# Shaping a minibinder for a Vibrio DUF3024 protein

The target is a DUF3024 domain-containing protein from Vibrio.

Target sequence: MSNSKPYYIYMASRCAINDFEVIGLEPMIVEFIRFGVTMSLVSLLQKQVETRAEAICRHRNQSMPTELGKADFESILNGVIFFNQHYLLDSSHFDYTSPVAKVYWDETAQSWLLFMIDDQNDEQWLAYPYLSQSQDLTAIMREIDKDPKDLFW

Starting binder: NDKDDDEDEDEENERMLMILIKLDMILQEFIERLSPNSVEAIALAARVAKVLQEMSEKLLEKMDNQ

A model of the two together, with the target as the first chain:
Amino acid sequence: MSNSKPYYIYMASRCAINDFEVIGLEPMIVEFIRFGVTMSLVSLLQKQVETRAEAICRHRNQSMPTELGKADFESILNGVIFFNQHYLLDSSHFDYTSPVAKVYWDETAQSWLLFMIDDQNDEQWLAYPYLSQSQDLTAIMREIDKDPKDLFW
Amino acid sequence: NDKDDDEDEDEENERMLMILIKLDMILQEFIERLSPNSVEAIALAARVAKVLQEMSEKLLEKMDNQ
Repeated sequence: MSNSKPYYIYMASRCAINDFEVIGLEPMIVEFIRFGVTMSLVSLLQKQVETRAEAICRHRNQSMPTELGKADFESILNGVIFFNQHYLLDSSHFDYTSPVAKVYWDETAQSWLLFMIDDQNDEQWLAYPYLSQSQDLTAIMREIDKDPKDLFW
Repeated sequence: NDKDDDEDEDEENERMLMILIKLDMILQEFIERLSPNSVEAIALAARVAKVLQEMSEKLLEKMDNQ
């Protein structure tokens, strides 16, 4: 009988010694192990949203002339922000960016939140009223890409 | 359009991740309700946590290979 089994956690559940298999705080030991799971899941959420954001930006940039702007995104903690990058005449580089959409994972809601920019105050994020929250990341990304209400791009 | 099969795989991976997140939530509730004297329940919770960890690692490998 040896290592790598949850047997050590089981055996440690009633012990009071100086490391984490030892204190007899059995739910706390399991909570510690579960913390690793939660961190892995958060990392996967971030990877998924970034992968989707990259695909959306690539799709839009292939479909539109670059003189009208270039779609891009930036990673944030627990999400991404989409931007539209604009060129001025005679510039080979973009000269300003406009925020377009924010997609954020809310741990309390266990859902992706979708924000748009308020046209009357383009420094404020506003919940996107037609799909403000969903666990379905594909639906959120499709809404941003297709922009059926003409509110993002 | 045959070249978009990767989107279907992405959707399946997203659904799997939502399932794992829901299971992690249920596990959290189970752990919060555990009795210190319930040795078998504690062992079960630890085994479930390990299975979830293994599934999340496998999902990450699947996504990295796309």

All structures and effects on binding here are computed predictions, and none has been measured.

## The two ends of the interface

Problem: What does Glu7Asn/Glu11Asp do at the start of the binder's first helix?

Solution: Predicted binding is reduced, and the variant is dropped. Glu11 originally rests against the target's Thr138 and forms a salt bridge with its Arg142, while Glu7 only grazes its Arg52. Shorter side chains may fall short of these partners, but the variant has no reliable pose to inspect.

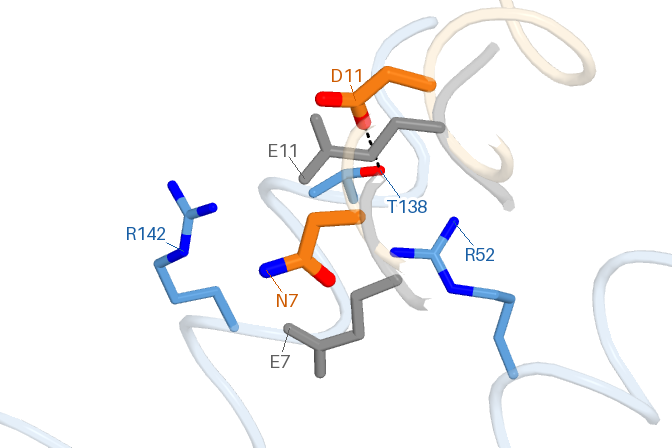
Glu7Asn/Glu11Asp near target Arg52, Thr138 and Arg142, with old side chains in gray, new ones in orange and target residues in blue. Here and below, any dashes link polar atoms that lie close in one sampled model; only those that persist from model to model count as bonds in the text.

Problem: Does Ile42Leu, in the second helix, make a difference?

Solution: Predicted binding is greatly improved, and this becomes the best design so far. Isoleucine lies against the target's Glu26, whereas leucine meets its nonpolar Leu25, Pro27 and Val30. Leucine branches farther from the backbone, which probably suits this hydrophobic patch. The binder's Met63 also picks up target Leu44.

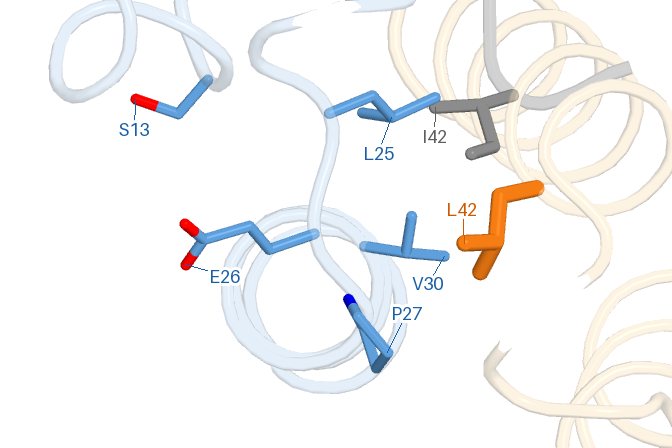
Ile42Leu with target Leu25, Glu26, Pro27 and Val30.

Problem: How does Asp24Glu/Gln28Asn/Asp64Thr fare across the two helices?

Solution: The calculation strongly disfavors it. Glu24 keeps the hydrogen bond to target Thr38, and Asn28 trades packing against target Arg34 for a hydrogen bond. Thr64, however, cannot keep the salt bridge to target Lys47, and the binder's Leu42 leaves target Leu25. Those losses may matter, though no single substitution can be blamed.

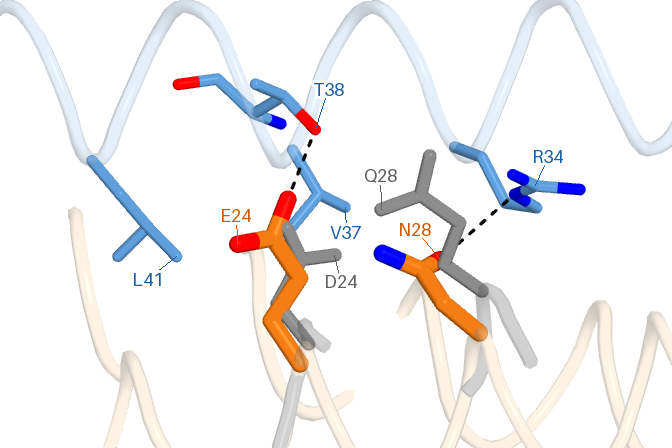
Asp24Glu and Gln28Asn beside target Arg34, Val37, Thr38 and Leu41.

## Polar contacts and their surroundings

Problem: What follows from Glu14His/Gln53Ala, one substitution in each helix?

Solution: Predicted binding is reduced. His14 hydrogen-bonds to the target's Gln48 and Trp112, but gives up glutamate's salt bridge to Arg52 and hydrogen bond to Thr138. Ala53 loses the hydrogen bond to target Ser40. The new contacts apparently fail to make up for the old.

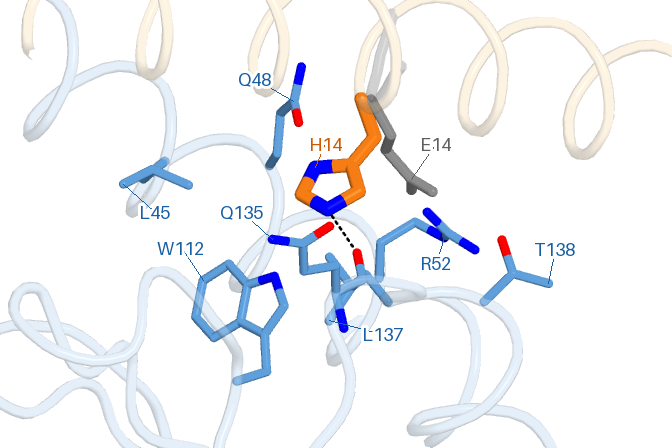
Glu14His among target Gln48, Arg52, Trp112, Leu137 and Thr138.

Problem: How does the second helix respond to Ala45Leu?

Solution: This variant is disfavored by the calculation. Alanine just brushes target Val30, and leucine finds no consistent partner. The pose shifts, and the binder's Leu42 loses target Leu25 and Pro27, suggesting that added bulk here disturbs the neighboring packing.

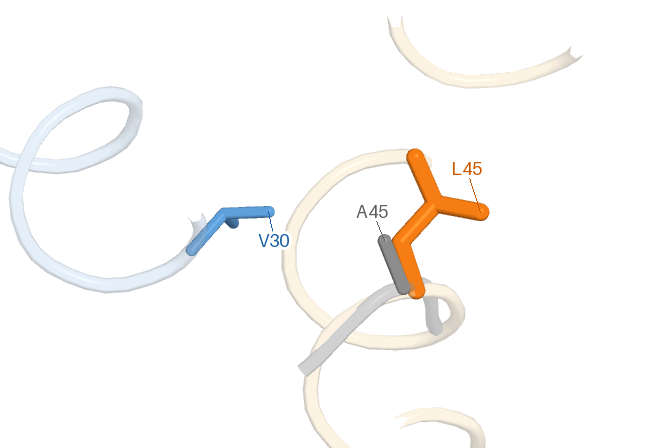
Ala45Leu near target Val30.

Problem: What does Glu11Asp do by itself in the first helix?

Solution: It sharply reduces predicted binding. Aspartate hydrogen-bonds to target Thr138, but the packing there and the salt bridge to Arg142 disappear. The binder's Asn13 and Leu17 also lose target Gln48. Keeping the charge is not enough, perhaps because the shorter side chain offers less reach and less nonpolar surface.

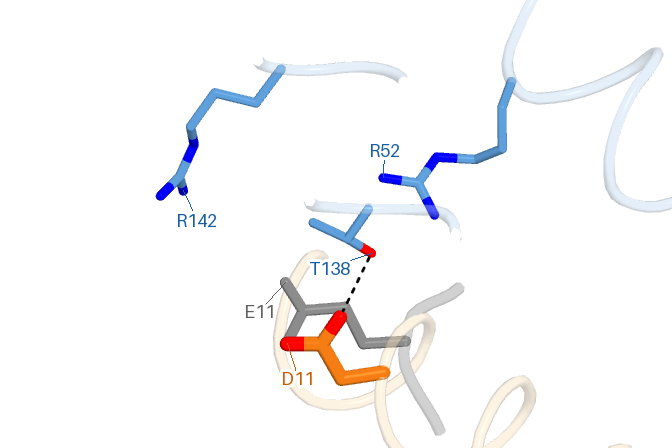
Glu11Asp beside target Arg52, Thr138 and Arg142.

## The hydrophobic middle and its flanks

Problem: What happens with Glu11Ile/Ile21Leu in the first helix, plus Asn37Lys in the connecting loop?

Solution: Predicted binding is improved, and all three are carried forward. Ile11 packs against target Thr138 without a salt bridge, while the binder's Glu7 gains one to target Arg52. Leu21 keeps isoleucine's partners, the target's Leu41, Leu45 and Trp105, and binder position 37 has no lasting contact either way. The credit cannot be divided, but position 11 evidently does not require a charge.

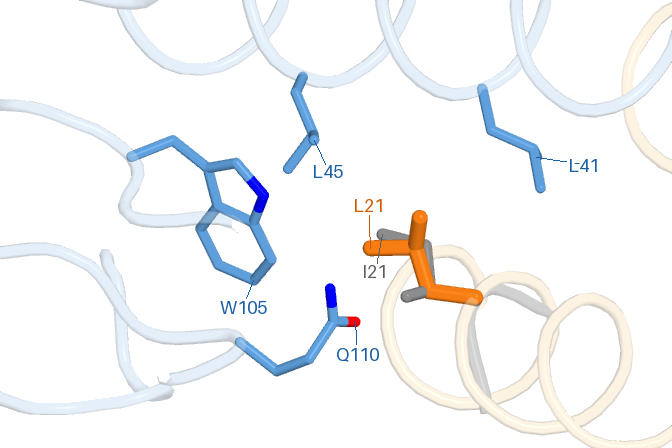
Ile21Leu with target Leu41, Leu45, Trp105 and Gln110.

Problem: How does Glu7Pro/Leu21Lys affect the first helix?

Solution: Predicted binding is greatly reduced, and no dependable pose emerges. Proline removes Glu7's salt bridges to target Arg52 and Arg142 and can disrupt a helix. Lysine brings a charge to the spot where Leu21 meets target Leu41, Leu45 and Trp105. Either could be responsible.

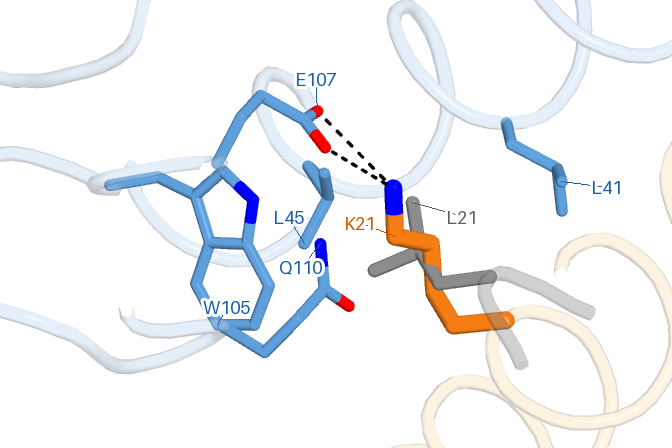
Leu21Lys near target Leu41, Leu45, Trp105 and Glu107.

Problem: What comes of Leu20Phe/Leu27Ile/Leu52Ile, spanning both helices?

Solution: The variant is heavily disfavored by the calculation. The three leucines pack against target Leu41, Arg34 and Val37, respectively. Their replacements are still hydrophobic, so shape is a plausible cause, but the pose is too uncertain to locate the trouble.

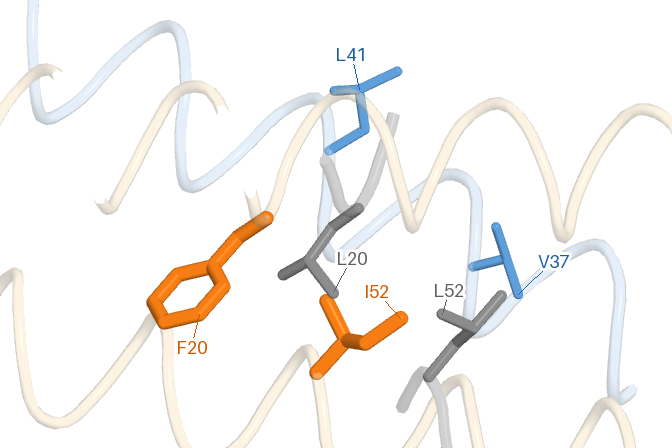
Leu20Phe and Leu52Ile beside target Val37 and Leu41.

## Along the second helix

Problem: What is the effect of Gln28Glu in the first helix together with Leu60Ser in the second?

Solution: The calculation favors the pair, which joins the best design so far. Glu28 still lies against target Arg34 and adds a salt bridge to it. Ser60 exchanges leucine's packing on target Leu44 and Lys47 for a hydrogen bond to Lys47. Both give a basic residue a polar partner, and either may explain the gain.

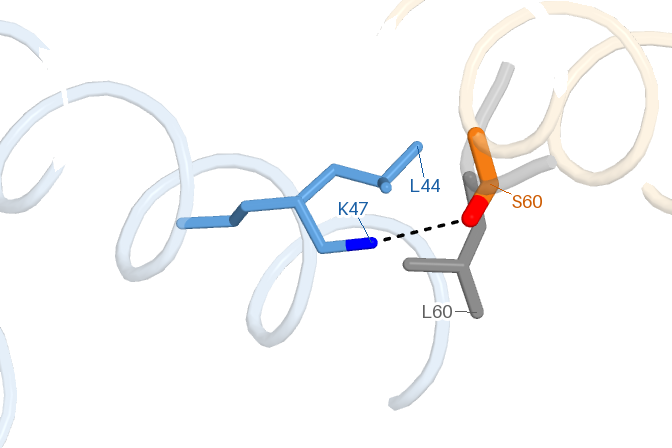
Leu60Ser with target Leu44 and Lys47.

Problem: Does Ser56Ala, in the second helix, matter?

Solution: Predicted binding is essentially unchanged, so serine stays. Both side chains only skim the target's Ser40, Leu41 and Leu44, suggesting that the hydroxyl contributes little.

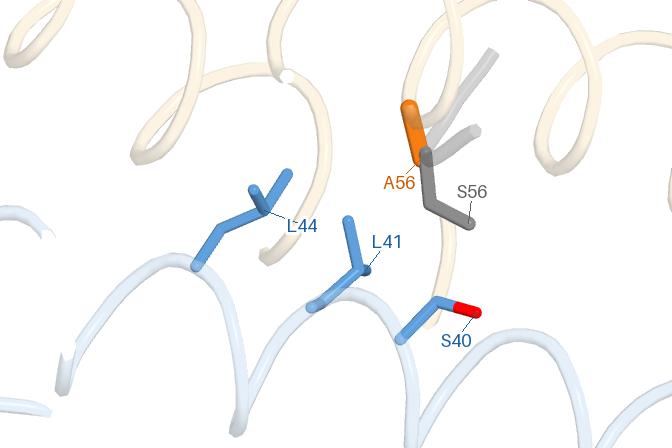
Ser56Ala near target Ser40, Leu41 and Leu44.

Problem: How does Ala45Leu/Gln53Val fare in the same helix?

Solution: Predicted binding is reduced. Leu45 now packs against target Val30, and Val53 touches target Ile9 in place of the hydrogen bond to Ser40. The binder's Lys50 and Glu57 also gain contacts near the target's N-terminus. Added contacts do not explain the decline, although both substitutions echo earlier setbacks at these positions.

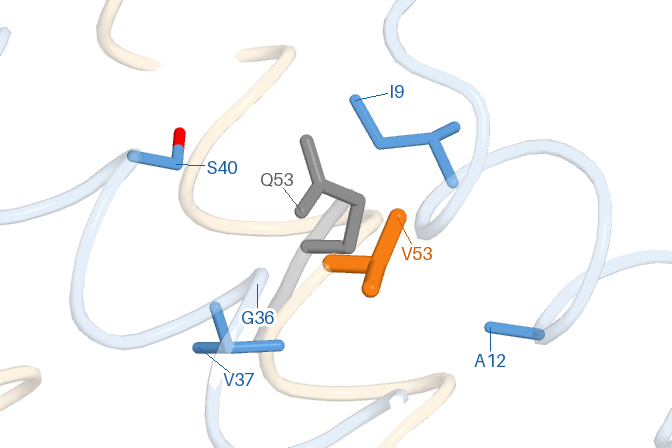
Gln53Val among target Ile9, Ala12, Val37 and Ser40.

## Along the first helix

Problem: What does Asp24Thr/Pro36Ile/Glu40Lys do to the first helix, loop and second helix?

Solution: Predicted binding is much reduced, and the binder adopts a different pose. Thr24 still touches target Leu41 but lacks aspartate's salt bridge to Arg34 and hydrogen bond to Thr38. Binder position 36 moves from target Pro27 to Val30, while position 40 has no stable contact before or after. Losing the aspartate may contribute, but it is not tested alone.

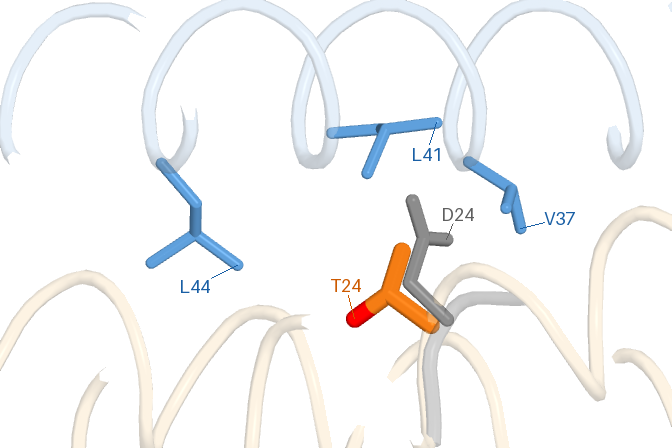
Asp24Thr near target Val37, Leu41 and Leu44, with the old binder laid onto the new pose.

Problem: What about Ile11Ser/Leu17Tyr/Met25Tyr, all in the first helix?

Solution: The calculation disfavors this combination by a wide margin. Ser11 hardly reaches target Thr138, and Tyr25 loses methionine's contact with target Gln110. Tyr17 keeps leucine's partners, target Leu41, Leu44, Leu45 and Gln48, and adds a hydrogen bond to the Leu41 backbone. Yet the binder's Asn13 and Glu14 lose Gln48, so the ring may be nudging the helix away.

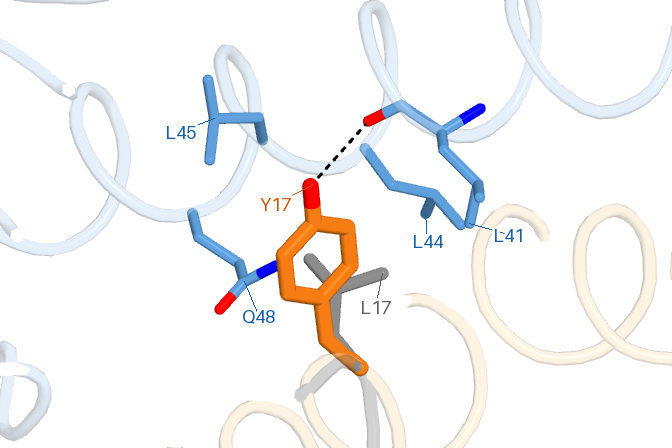
Leu17Tyr among target Leu41, Leu44, Leu45 and Gln48.

Problem: What does Glu14Gly do in this helix?

Solution: Predicted binding is greatly reduced. Glutamate packs against target Gln48 and Leu137, pairs with Arg52 and hydrogen-bonds to Thr138. Glycine merely grazes Gln48, and the binder's Glu7 loses Arg52 too. Glu14 appears to be an anchor despite the like charge of target Asp136 nearby, though glycine may also loosen the helix.

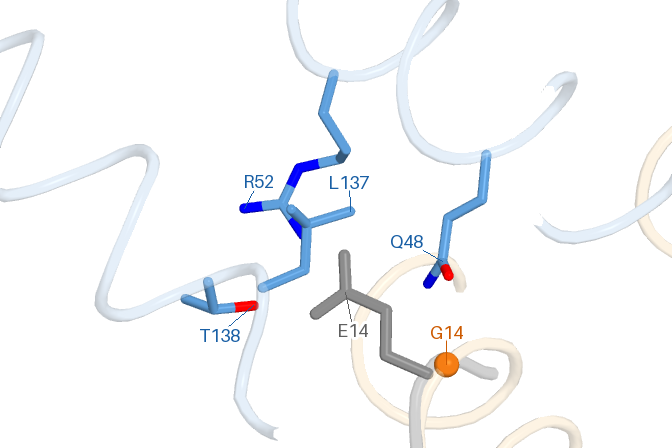
Glu14Gly with target Gln48, Arg52, Leu137 and Thr138.

Problem: How does Glu7Arg/Ile11Ser fare at the start of the helix?

Solution: It is disfavored by the calculation. Arg7 gives up the salt bridges to target Arg52 and Arg142 and sits close to the latter's positive charge. Ser11 swaps packing against target Thr138 for a hydrogen bond. Repulsion and lost packing are both plausible causes.

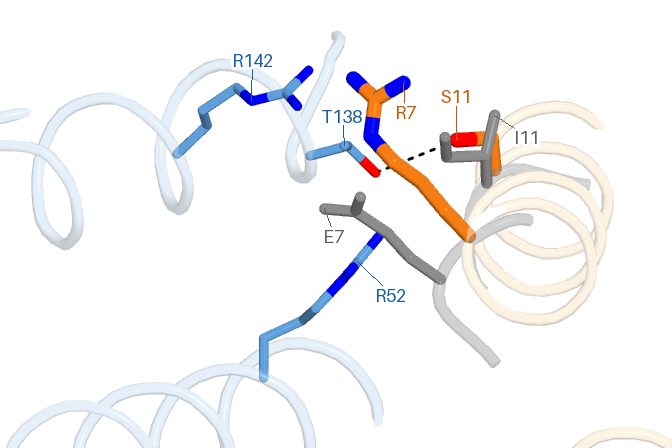
Glu7Arg/Ile11Ser beside target Arg52, Thr138 and Arg142.

## What this target wants

The best design overall carries Glu11Ile/Ile21Leu/Gln28Glu/Asn37Lys/Ile42Leu/Leu60Ser. Its modelled interface is confident, and its predicted binding is greatly improved over the start.

Final binder: NDKDDDEDEDIENERMLMILLKLDMILEEFIERLSPKSVEALALAARVAKVLQEMSEKLSEKMDNQ

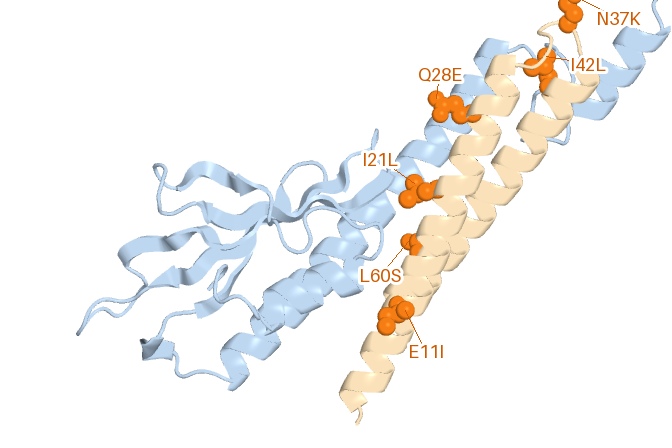
The final complex, with the target in pale blue, the binder in pale orange and side chains that differ from the start as orange spheres.

The predictions favor an aliphatic center, with binder leucines 17, 20 and 21 covering the patch around target Leu41, Leu45 and Trp105. The clearest single gain is leucine at binder position 42, against target Leu25, Pro27 and Val30, with alanine preferred over leucine at nearby position 45.

Around that center, they favor acids facing the target's basic residues: Glu7 and Glu14 toward Arg52, Asp24 and Glu28 toward Arg34, and Asp64 toward Lys47. Of these, only Glu14 is tested alone. The binder's Ile11 packs against target Thr138, while its Gln53 and Ser60 hydrogen-bond to target Ser40 and Lys47. Position 56 accepts serine or alanine.

The predictions argue against aspartate at binder position 11, glycine at 14 and leucine at 45. With less certainty, since these come in combinations, they also disfavor a positive charge at 7 or 21, aromatic rings at 17 or 20, and replacing Asp24 or Gln53.